Mutating a nanobody against a Eubacteriales protein

The target was a Eubacteriales protein annotated "prokaryotic membrane lipoprotein lipid attachment site profile", possibly one domain of it.

Target sequence: MSCPNCKCNKSKISNDEYEELKEYFKDEIQDYKIVDYIKDNGNHSSYVEVELEDYIVEIEDIDTDNLNLDKVIDALIRNSVK

Starting nanobody, numbered sequentially along the chain: QVQLVETGGGLVQAGGSLRLSCVASGGTENIFLMGWFRQAPGKERDFVAGISTRRGRTYYQDSVKGRFTISRDNAKNTVYLQMNSLKPEDTAVYYCKASLMFFGENLQIELVWGRGTLVTVSS

Co-folded model of the target and the binder:
Amino acid sequence: MSCPNCKCNKSKISNDEYEELKEYFKDEIQDYKIVDYIKDNGNHSSYVEVELEDYIVEIEDIDTDNLNLDKVIDALIRNSVK
Amino acid sequence: QVQLVETGGGLVQAGGSLRLSCVASGGTENIFLMGWFRQAPGKERDFVAGISTRRGRTYYQDSVKGRFTISRDNAKNTVYLQMNSLKPEDTAVYYCKASLMFFGENLQIELVWGRGTLVTVSS
Repeated sequence: MSCPNCKCNKSKISNDEYEELKEYFKDEIQDYKIVDYIKDNGNHSSYVEVELEDYIVEIEDIDTDNLNLDKVIDALIRNSVK
Repeated sequence: QVQLVETGGGLVQAGGSLRLSCVASGGTENIFLMGWFRQAPGKERDFVAGISTRRGRTYYQDSVKGRFTISRDNAKNTVYLQMNSLKPEDTAVYYCKASLMFFGENLQIELVWGRGTLVTVSS
């Protein structure tokens, strides 16, 4: 089964490919935090900063309500796999 | 662009062993995870084992734990899958996979696949 009825083009990996990446990121993410900022239009917004060993990765377009590691990993994979 | 070439497949009797090799070439500096997947006739492609390139962390599907070992040489361009205590249900085409990470405006992850090598385990 491919991406079920969603219009996203970031869900084209198999369950096993997704789970491999998930296990990898569970091991490699050292921390994450929500960073708040003000857009050009004056509205407040946020992104998530993810700390890997040698890199900081920024995730836009993530729901930060009740944020946990699983949501961070899911967003990282969904937004990053081509 | 990364290319992956698998070798080591063949016919073996149950209880036997095989060692698969996967050689990566091209722009390999962005590879962060390499591993093996397999596809039996009429089935979906399944994860078998993976190894991270920086820390050497290993990951195994439960069905192969204790029987299969993934390893990587110090040159970082070759991964191996040592398959021991082989069973007929291990019969499949084994594919090498590499996961690449690129940092531009956004993080990009690209998955690259080899052509596969056939492993047949007879009873």

All structures and effects on binding were computed, not measured.

The first variant, L33F/R54G/R57S/F103L, was predicted to impair binding. The nanobody settled in a different position, with its F33 against target D16, E17 and E20, whereas L33 had touched E20 and Y24. Removing the CDR2 arginines cost salt bridges to target D54 and D27, a plausible penalty on this acidic surface, though no mutation was tested separately.

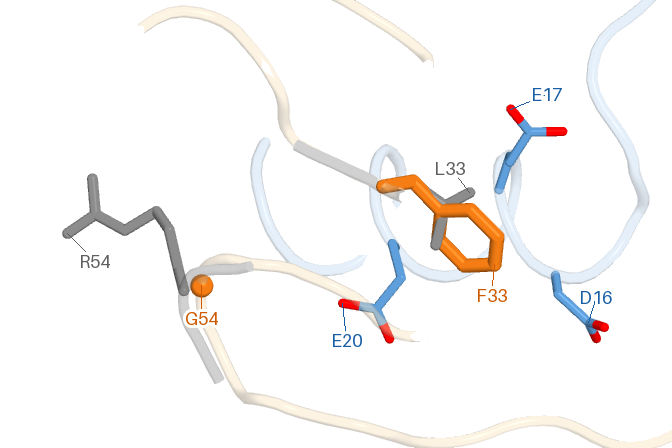
L33F and R54G near target D16, E17 and E20, with the old binder laid onto the new pose (old side chains gray, new orange, target residues blue). In every panel, a dashed line is a polar contact in that particular model; some don't hold up in repeat predictions, and the text doesn't count them.

R54Y alone was expected to reduce affinity. The binder's arginine had paired with target D54, while the neutral tyrosine found no steady partner, suggesting that positive charge was useful here.

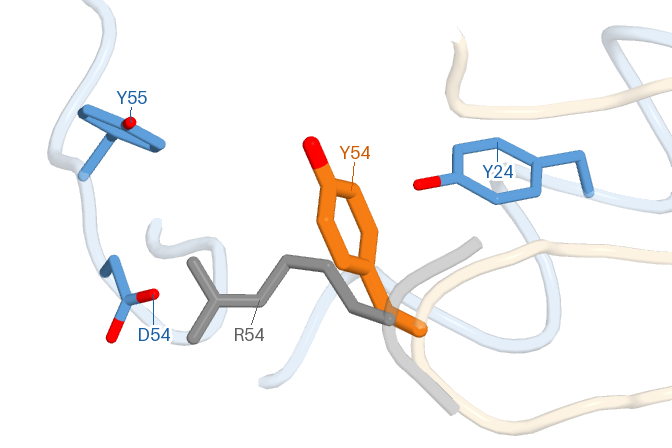
R54Y with target Y24, D54 and Y55.

Q108F/I109G, in CDR3, was expected to be a much weaker binder and could not be placed reliably on the target. Binder I109 had rested against target F25, S80 and V81 and formed backbone hydrogen bonds with S80 and K82, and Q108 had touched K82. Glycine probably removed a hydrophobic anchor and loosened the loop, although Q108F may have contributed.

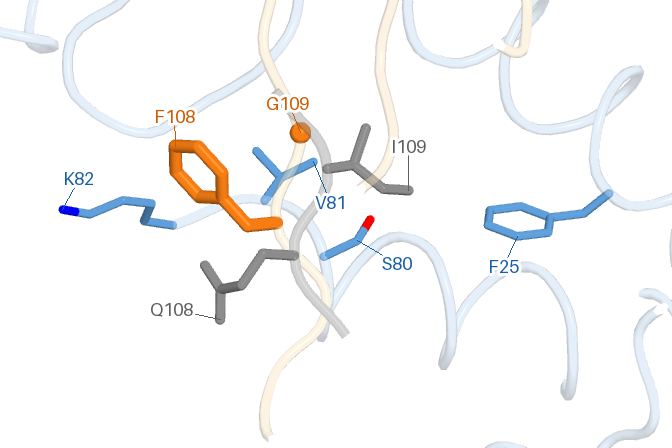
I109G and Q108F with target F25, S80, V81 and K82.

With R55S/Y59F, the modelled interface deteriorated. Binder position 55 traded its salt bridge to target E28 for a hydrogen bond. F59 still lay against target E23, Y24 and D27 but lacked the hydroxyl that had bonded to D27. The binder's R54 also lost its salt bridge, so weaker polar pairing across CDR2 was the likely cost.

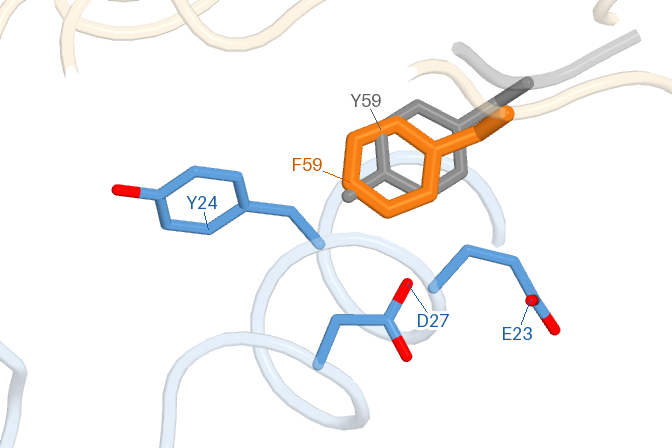
Y59F with target E23, Y24 and D27.

T53I/Y59K was predicted to improve binding and became the current lead. Binder K59 gave up the ring contact with target Y24 but formed salt bridges with E23 and D27, while position 53 had no steady contact before or after. In the framework, R45 engaged target S14 and D16, and D46 no longer sat near the like-charged D16. Either mutation could have driven the gain.

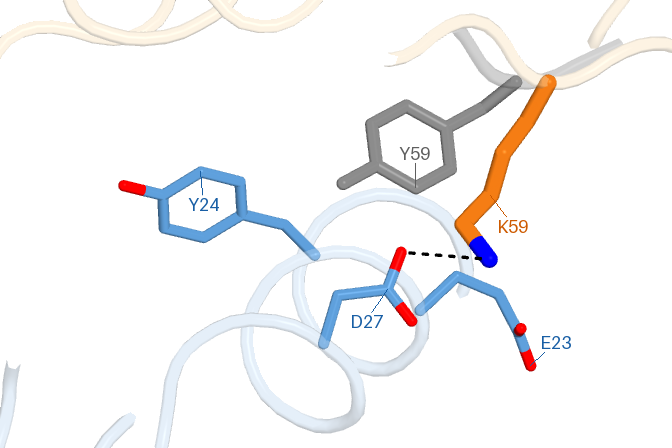
Y59K with target E23, Y24 and D27.

Adding F32L in CDR1 was predicted to stabilize the complex, and the variant took over as the current lead. The phenylalanine had leaned on target L21 and Y24, whereas leucine only grazed Y24. However, binder M101 now reached Y24 in place of Y55, and F103 gained target L52 and V57. The smaller residue may have let CDR3 seat better.

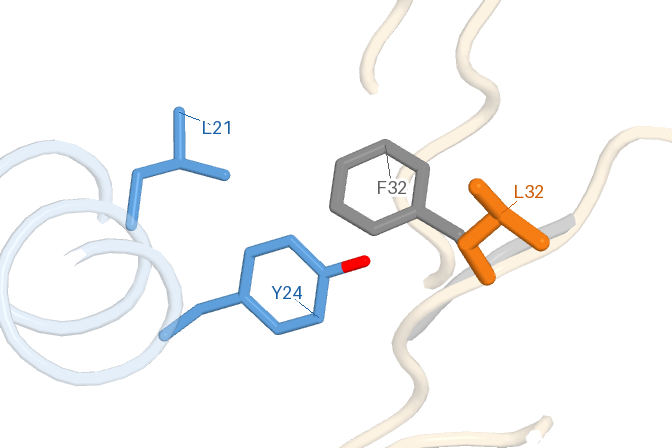
F32L with target L21 and Y24.

R57K/S99F/L107V/L111I was predicted to impair binding severely. Binder K57 kept the salt bridge to target D27, and F99 pressed against E17, E20 and L21. But V107 lost target L76 and the backbone hydrogen bond to S80, and I111 lost V81. Added bulk at 99 and reduced reach at 107 and 111 were all plausible causes.

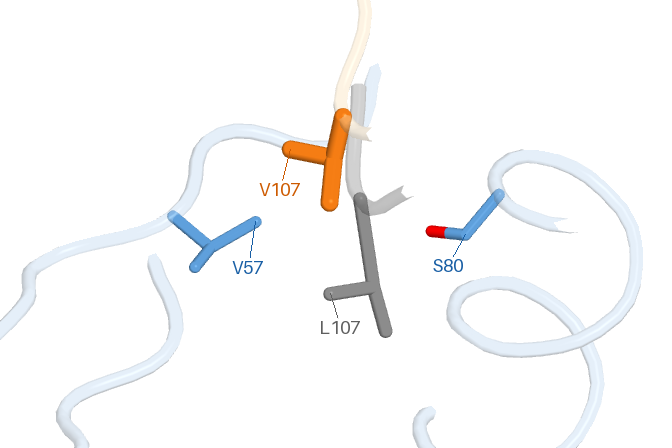
L107V with target V57 and S80, the old binder laid onto the new pose.

The reversion K59Y left predicted affinity about the same, and the current lead stayed. Tyrosine replaced the salt bridges to target E23 and D27 with ring contacts along E23, Y24 and D27 and a hydrogen bond to D27. The two arrangements seemed equivalent, hinting that T53I had mattered in the earlier gain, for reasons its contacts did not reveal.

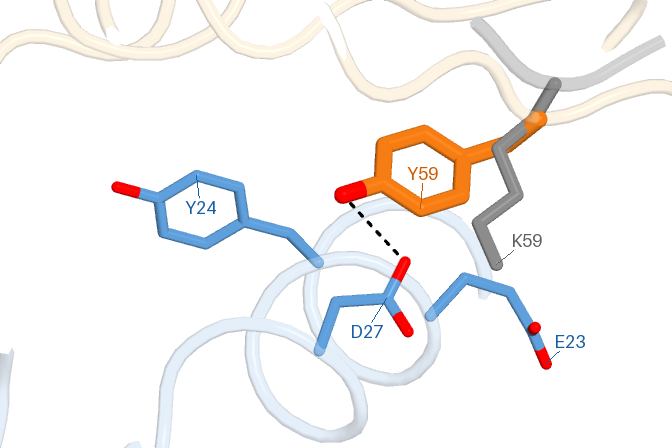
K59Y with target E23, Y24 and D27.

R55K/K59Y also made no appreciable difference to modelled binding and was not kept. Binder Y59 behaved as before, and K55 preserved the arginine's salt bridges to target E28 and E53. Either positive residue apparently served at 55.

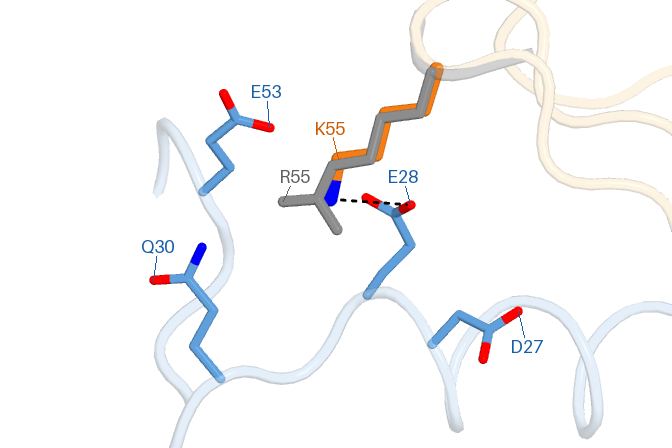
R55K with target D27, E28, Q30 and E53.

G35K, in CDR1, was predicted to destabilize the complex greatly, leaving no dependable binding arrangement. The binder's glycine had only brushed target E20. A lysine might seem a natural partner for that acid, but there was probably no room for it.

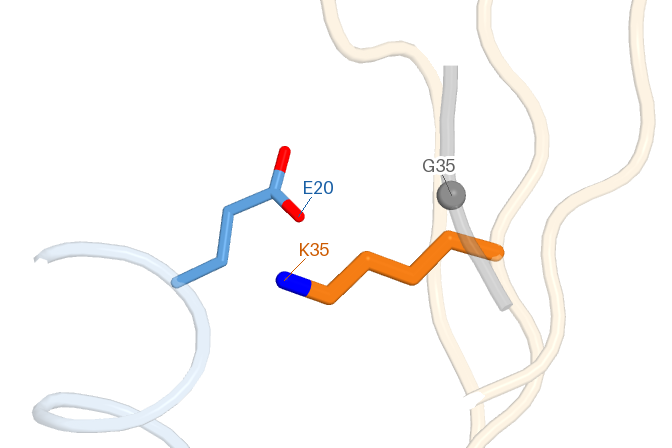
G35K with target E20.

S99G/F103M/L107W/E110R was expected to reduce affinity sharply, and its placement was uncertain. Binder S99 and E110 had been marginal contacts, but F103 had covered target L52, Y55 and V57, and L107 had fitted against V57, L76 and S80. Reshaping both hydrophobic residues may have spoiled the fit.

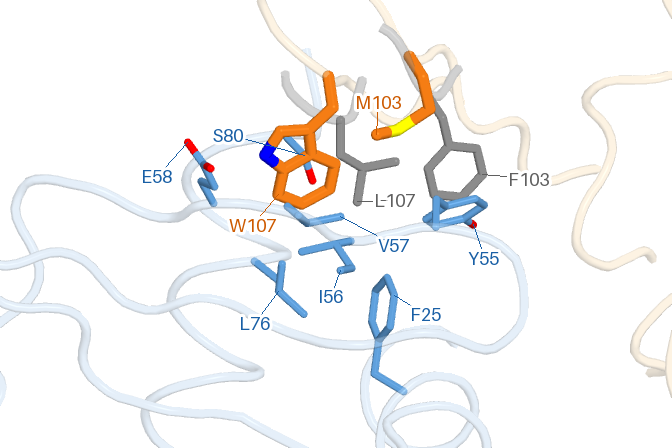
L107W and F103M with target F25, Y55, V57, L76 and S80.

The modelled interface deteriorated markedly with L32F/K59Y/M101L/Q108L. Binder F32 and Y59 regained their original contacts, and L108 touched target K82. L101, however, lost methionine's hold on target Y24 and F25, and the framework's D46 again approached target D16. Since K59Y alone had been neutral, undoing F32L and replacing M101 were the likelier causes.

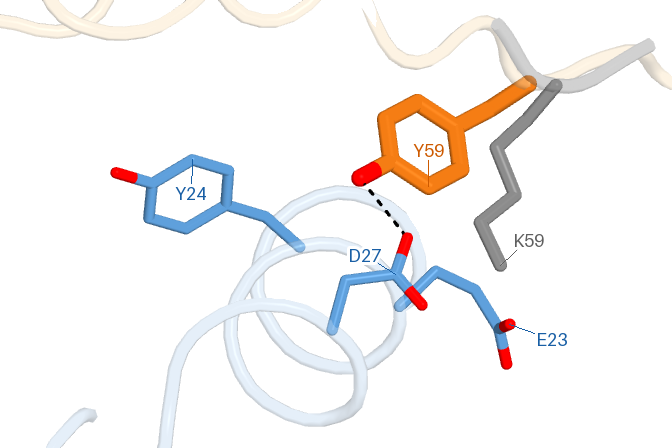
K59Y with target E23, Y24 and D27.

G35H/L107H was expected to bind far more weakly and yielded no trustworthy complex. It put a ring on the binder where glycine had sat beside target E20, and a polar group where leucine had met target V57 and L76. Either crowding or lost hydrophobic contact could have been responsible.

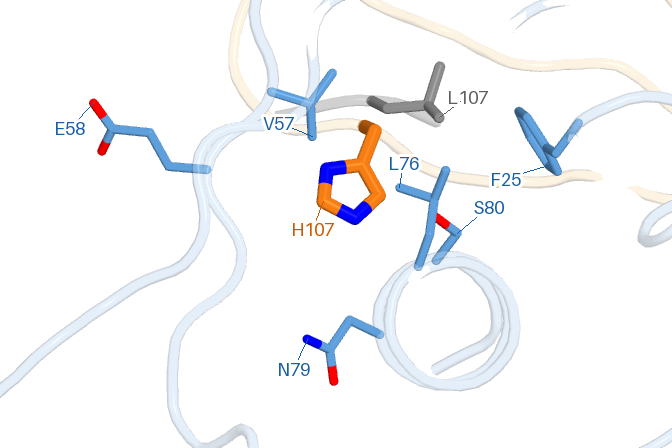
L107H with target F25, V57, L76 and S80.

L33I/G35I/R57Y/F103S was predicted to impair binding heavily, again without a reliable model. Besides filling binder position 35, it altered the leucine touching target E20 and Y24, removed the charge paired with D27, and took away the ring covering L52, Y55 and V57. Their separate effects could not be resolved.

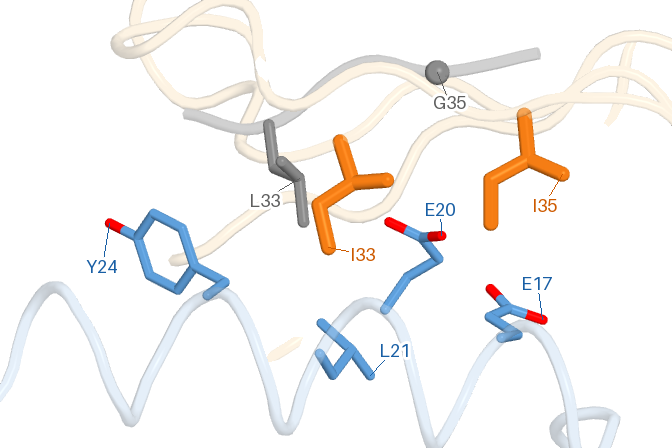
L33I and G35I with target E17, E20, L21 and Y24.

For S52A/I109E, a large loss of affinity was expected, and the binding mode was unresolved. Binder S52 had touched target Y24, and alanine was a modest change. Glutamate at 109 looked more damaging, since it put negative charge where isoleucine had met the nonpolar F25 and V81 of an acidic target.

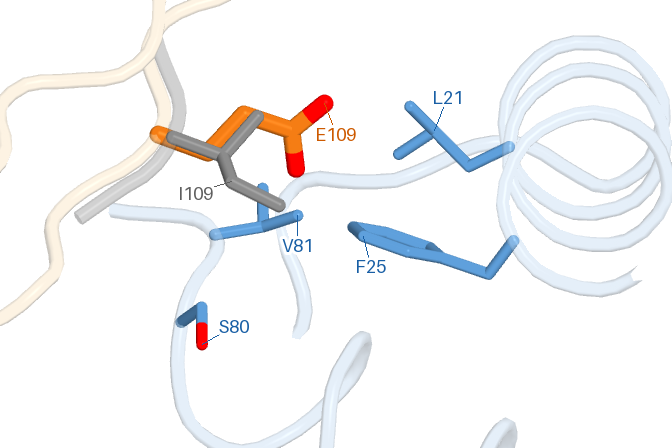
I109E with target L21, F25, S80 and V81, the variant laid onto the earlier design's pose.

L33M/G35P/S52K/F103W was predicted to destabilize the complex strongly, and no convincing arrangement emerged. Binder L33 and S52 had both contacted target Y24, and F103 had lain over L52, Y55 and V57. Larger residues at 52 and 103 may have crowded those sites, while proline at 35 could have distorted the nanobody's strand.

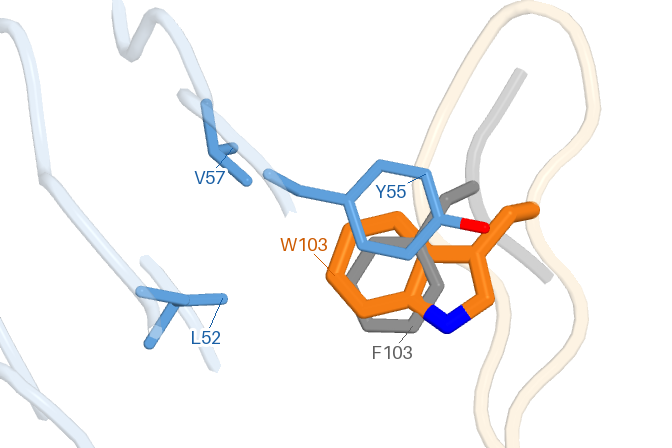
F103W with target L52, Y55 and V57.

L107T by itself was expected to be a far weaker binder. Threonine kept contact with target V57 but lost L76 and S80, including the backbone hydrogen bond. Binder M101, F103 and I109 also shed contacts, suggesting that leucine's length and hydrophobicity held much of CDR3 in place.

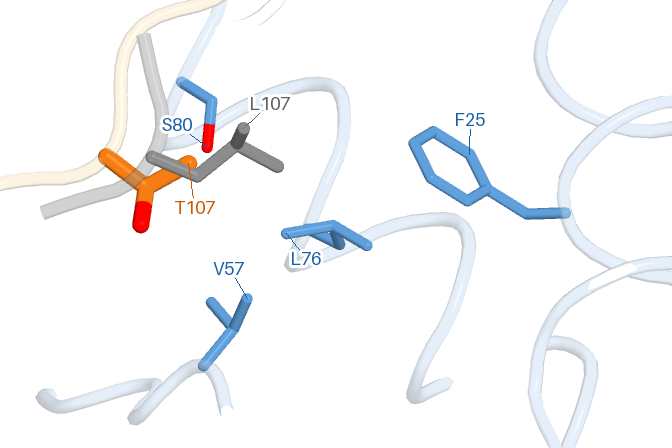
L107T with target F25, V57, L76 and S80.

M101I/L111Y was predicted to impair binding greatly and could not be positioned with confidence. Binder M101 had lain against target Y24 and F25, and L111 against I13, E17 and V81. Branched isoleucine may have fitted poorly between the rings, or the tyrosine hydroxyl may have been unwelcome among nonpolar neighbours.

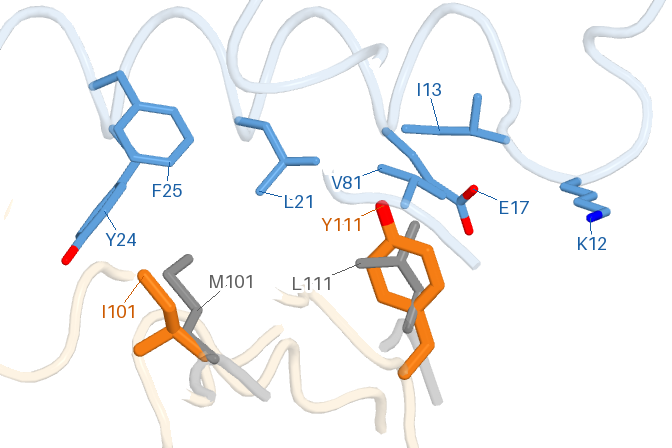
L111Y and M101I with target I13, E17, L21, Y24, F25 and V81.

R54K/K59Y/Q108L/L111F was expected to enhance affinity and became the current lead. Binder K54 kept the salt bridge to target D54, Y59 restored its familiar contacts, and L108 remained peripheral. F111 retained target I13, E17 and V81 and also reached L21. Fuller hydrophobic contact there was a plausible source of the gain, despite a lost backbone bond between binder I109 and target K82, but L111F was never tested alone.

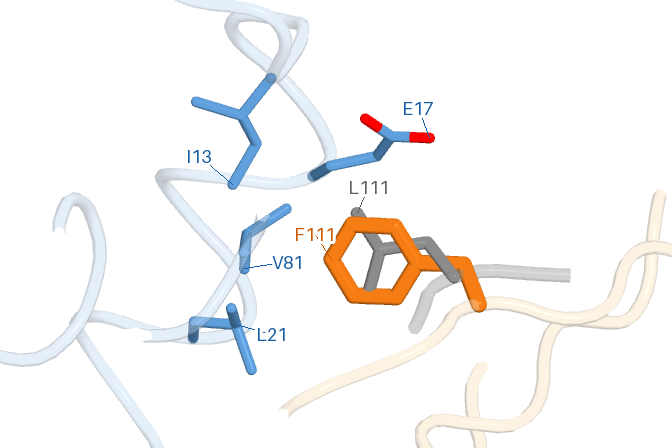
L111F with target I13, E17, L21 and V81.

This variant was the best overall, with a confidently modelled interface and much stronger predicted binding than the starting nanobody. It carried F32L, T53I, R54K, Q108L and L111F, with position 59 back to tyrosine.

Final sequence: QVQLVETGGGLVQAGGSLRLSCVASGGTENILLMGWFRQAPGKERDFVAGISIKRGRTYYQDSVKGRFTISRDNAKNTVYLQMNSLKPEDTAVYYCKASLMFFGENLLIEFVWGRGTLVTVSS

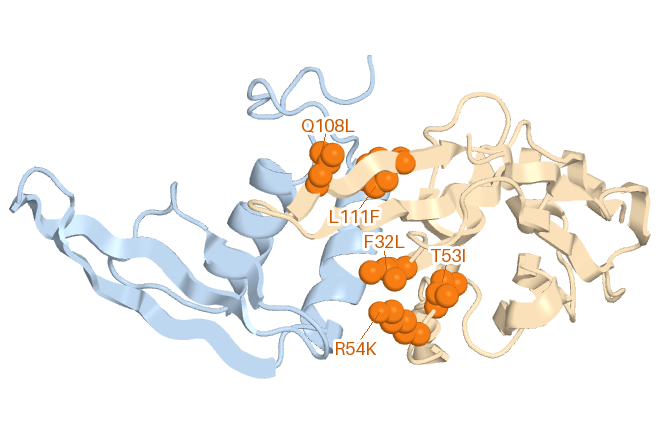
The final complex, with the target pale blue, the binder pale orange and side chains that differ from the start as orange spheres.

The predictions favored a hydrophobic CDR3 on the target's nonpolar patch: M101 against target Y24 and F25, F103 over L52, Y55 and V57, L107 against V57 and L76, I109 against F25 and V81, and F111 against I13, L21 and V81. The backbones of binder 107 and 109 hydrogen-bonded to target S80. Leucine at 107 had the most direct support, and in CDR1 leucine was preferred to phenylalanine at 32.

Around this patch, the models favored positive residues facing the target's acids: lysine or arginine at binder 54 for target D54 and at 55 for E28, with R57 for D27, R45 for D16 and E17, and K97 for E20. Binder position 59 accepted tyrosine or lysine, both able to bond to target D27.

The predictions argued against replacing the binder's G35, putting shorter or polar residues at 107, and stripping positive charge from CDR2. Glycine or glutamate at 109 and branched replacements for M101 also looked unfavorable, although these were only tested alongside other mutations.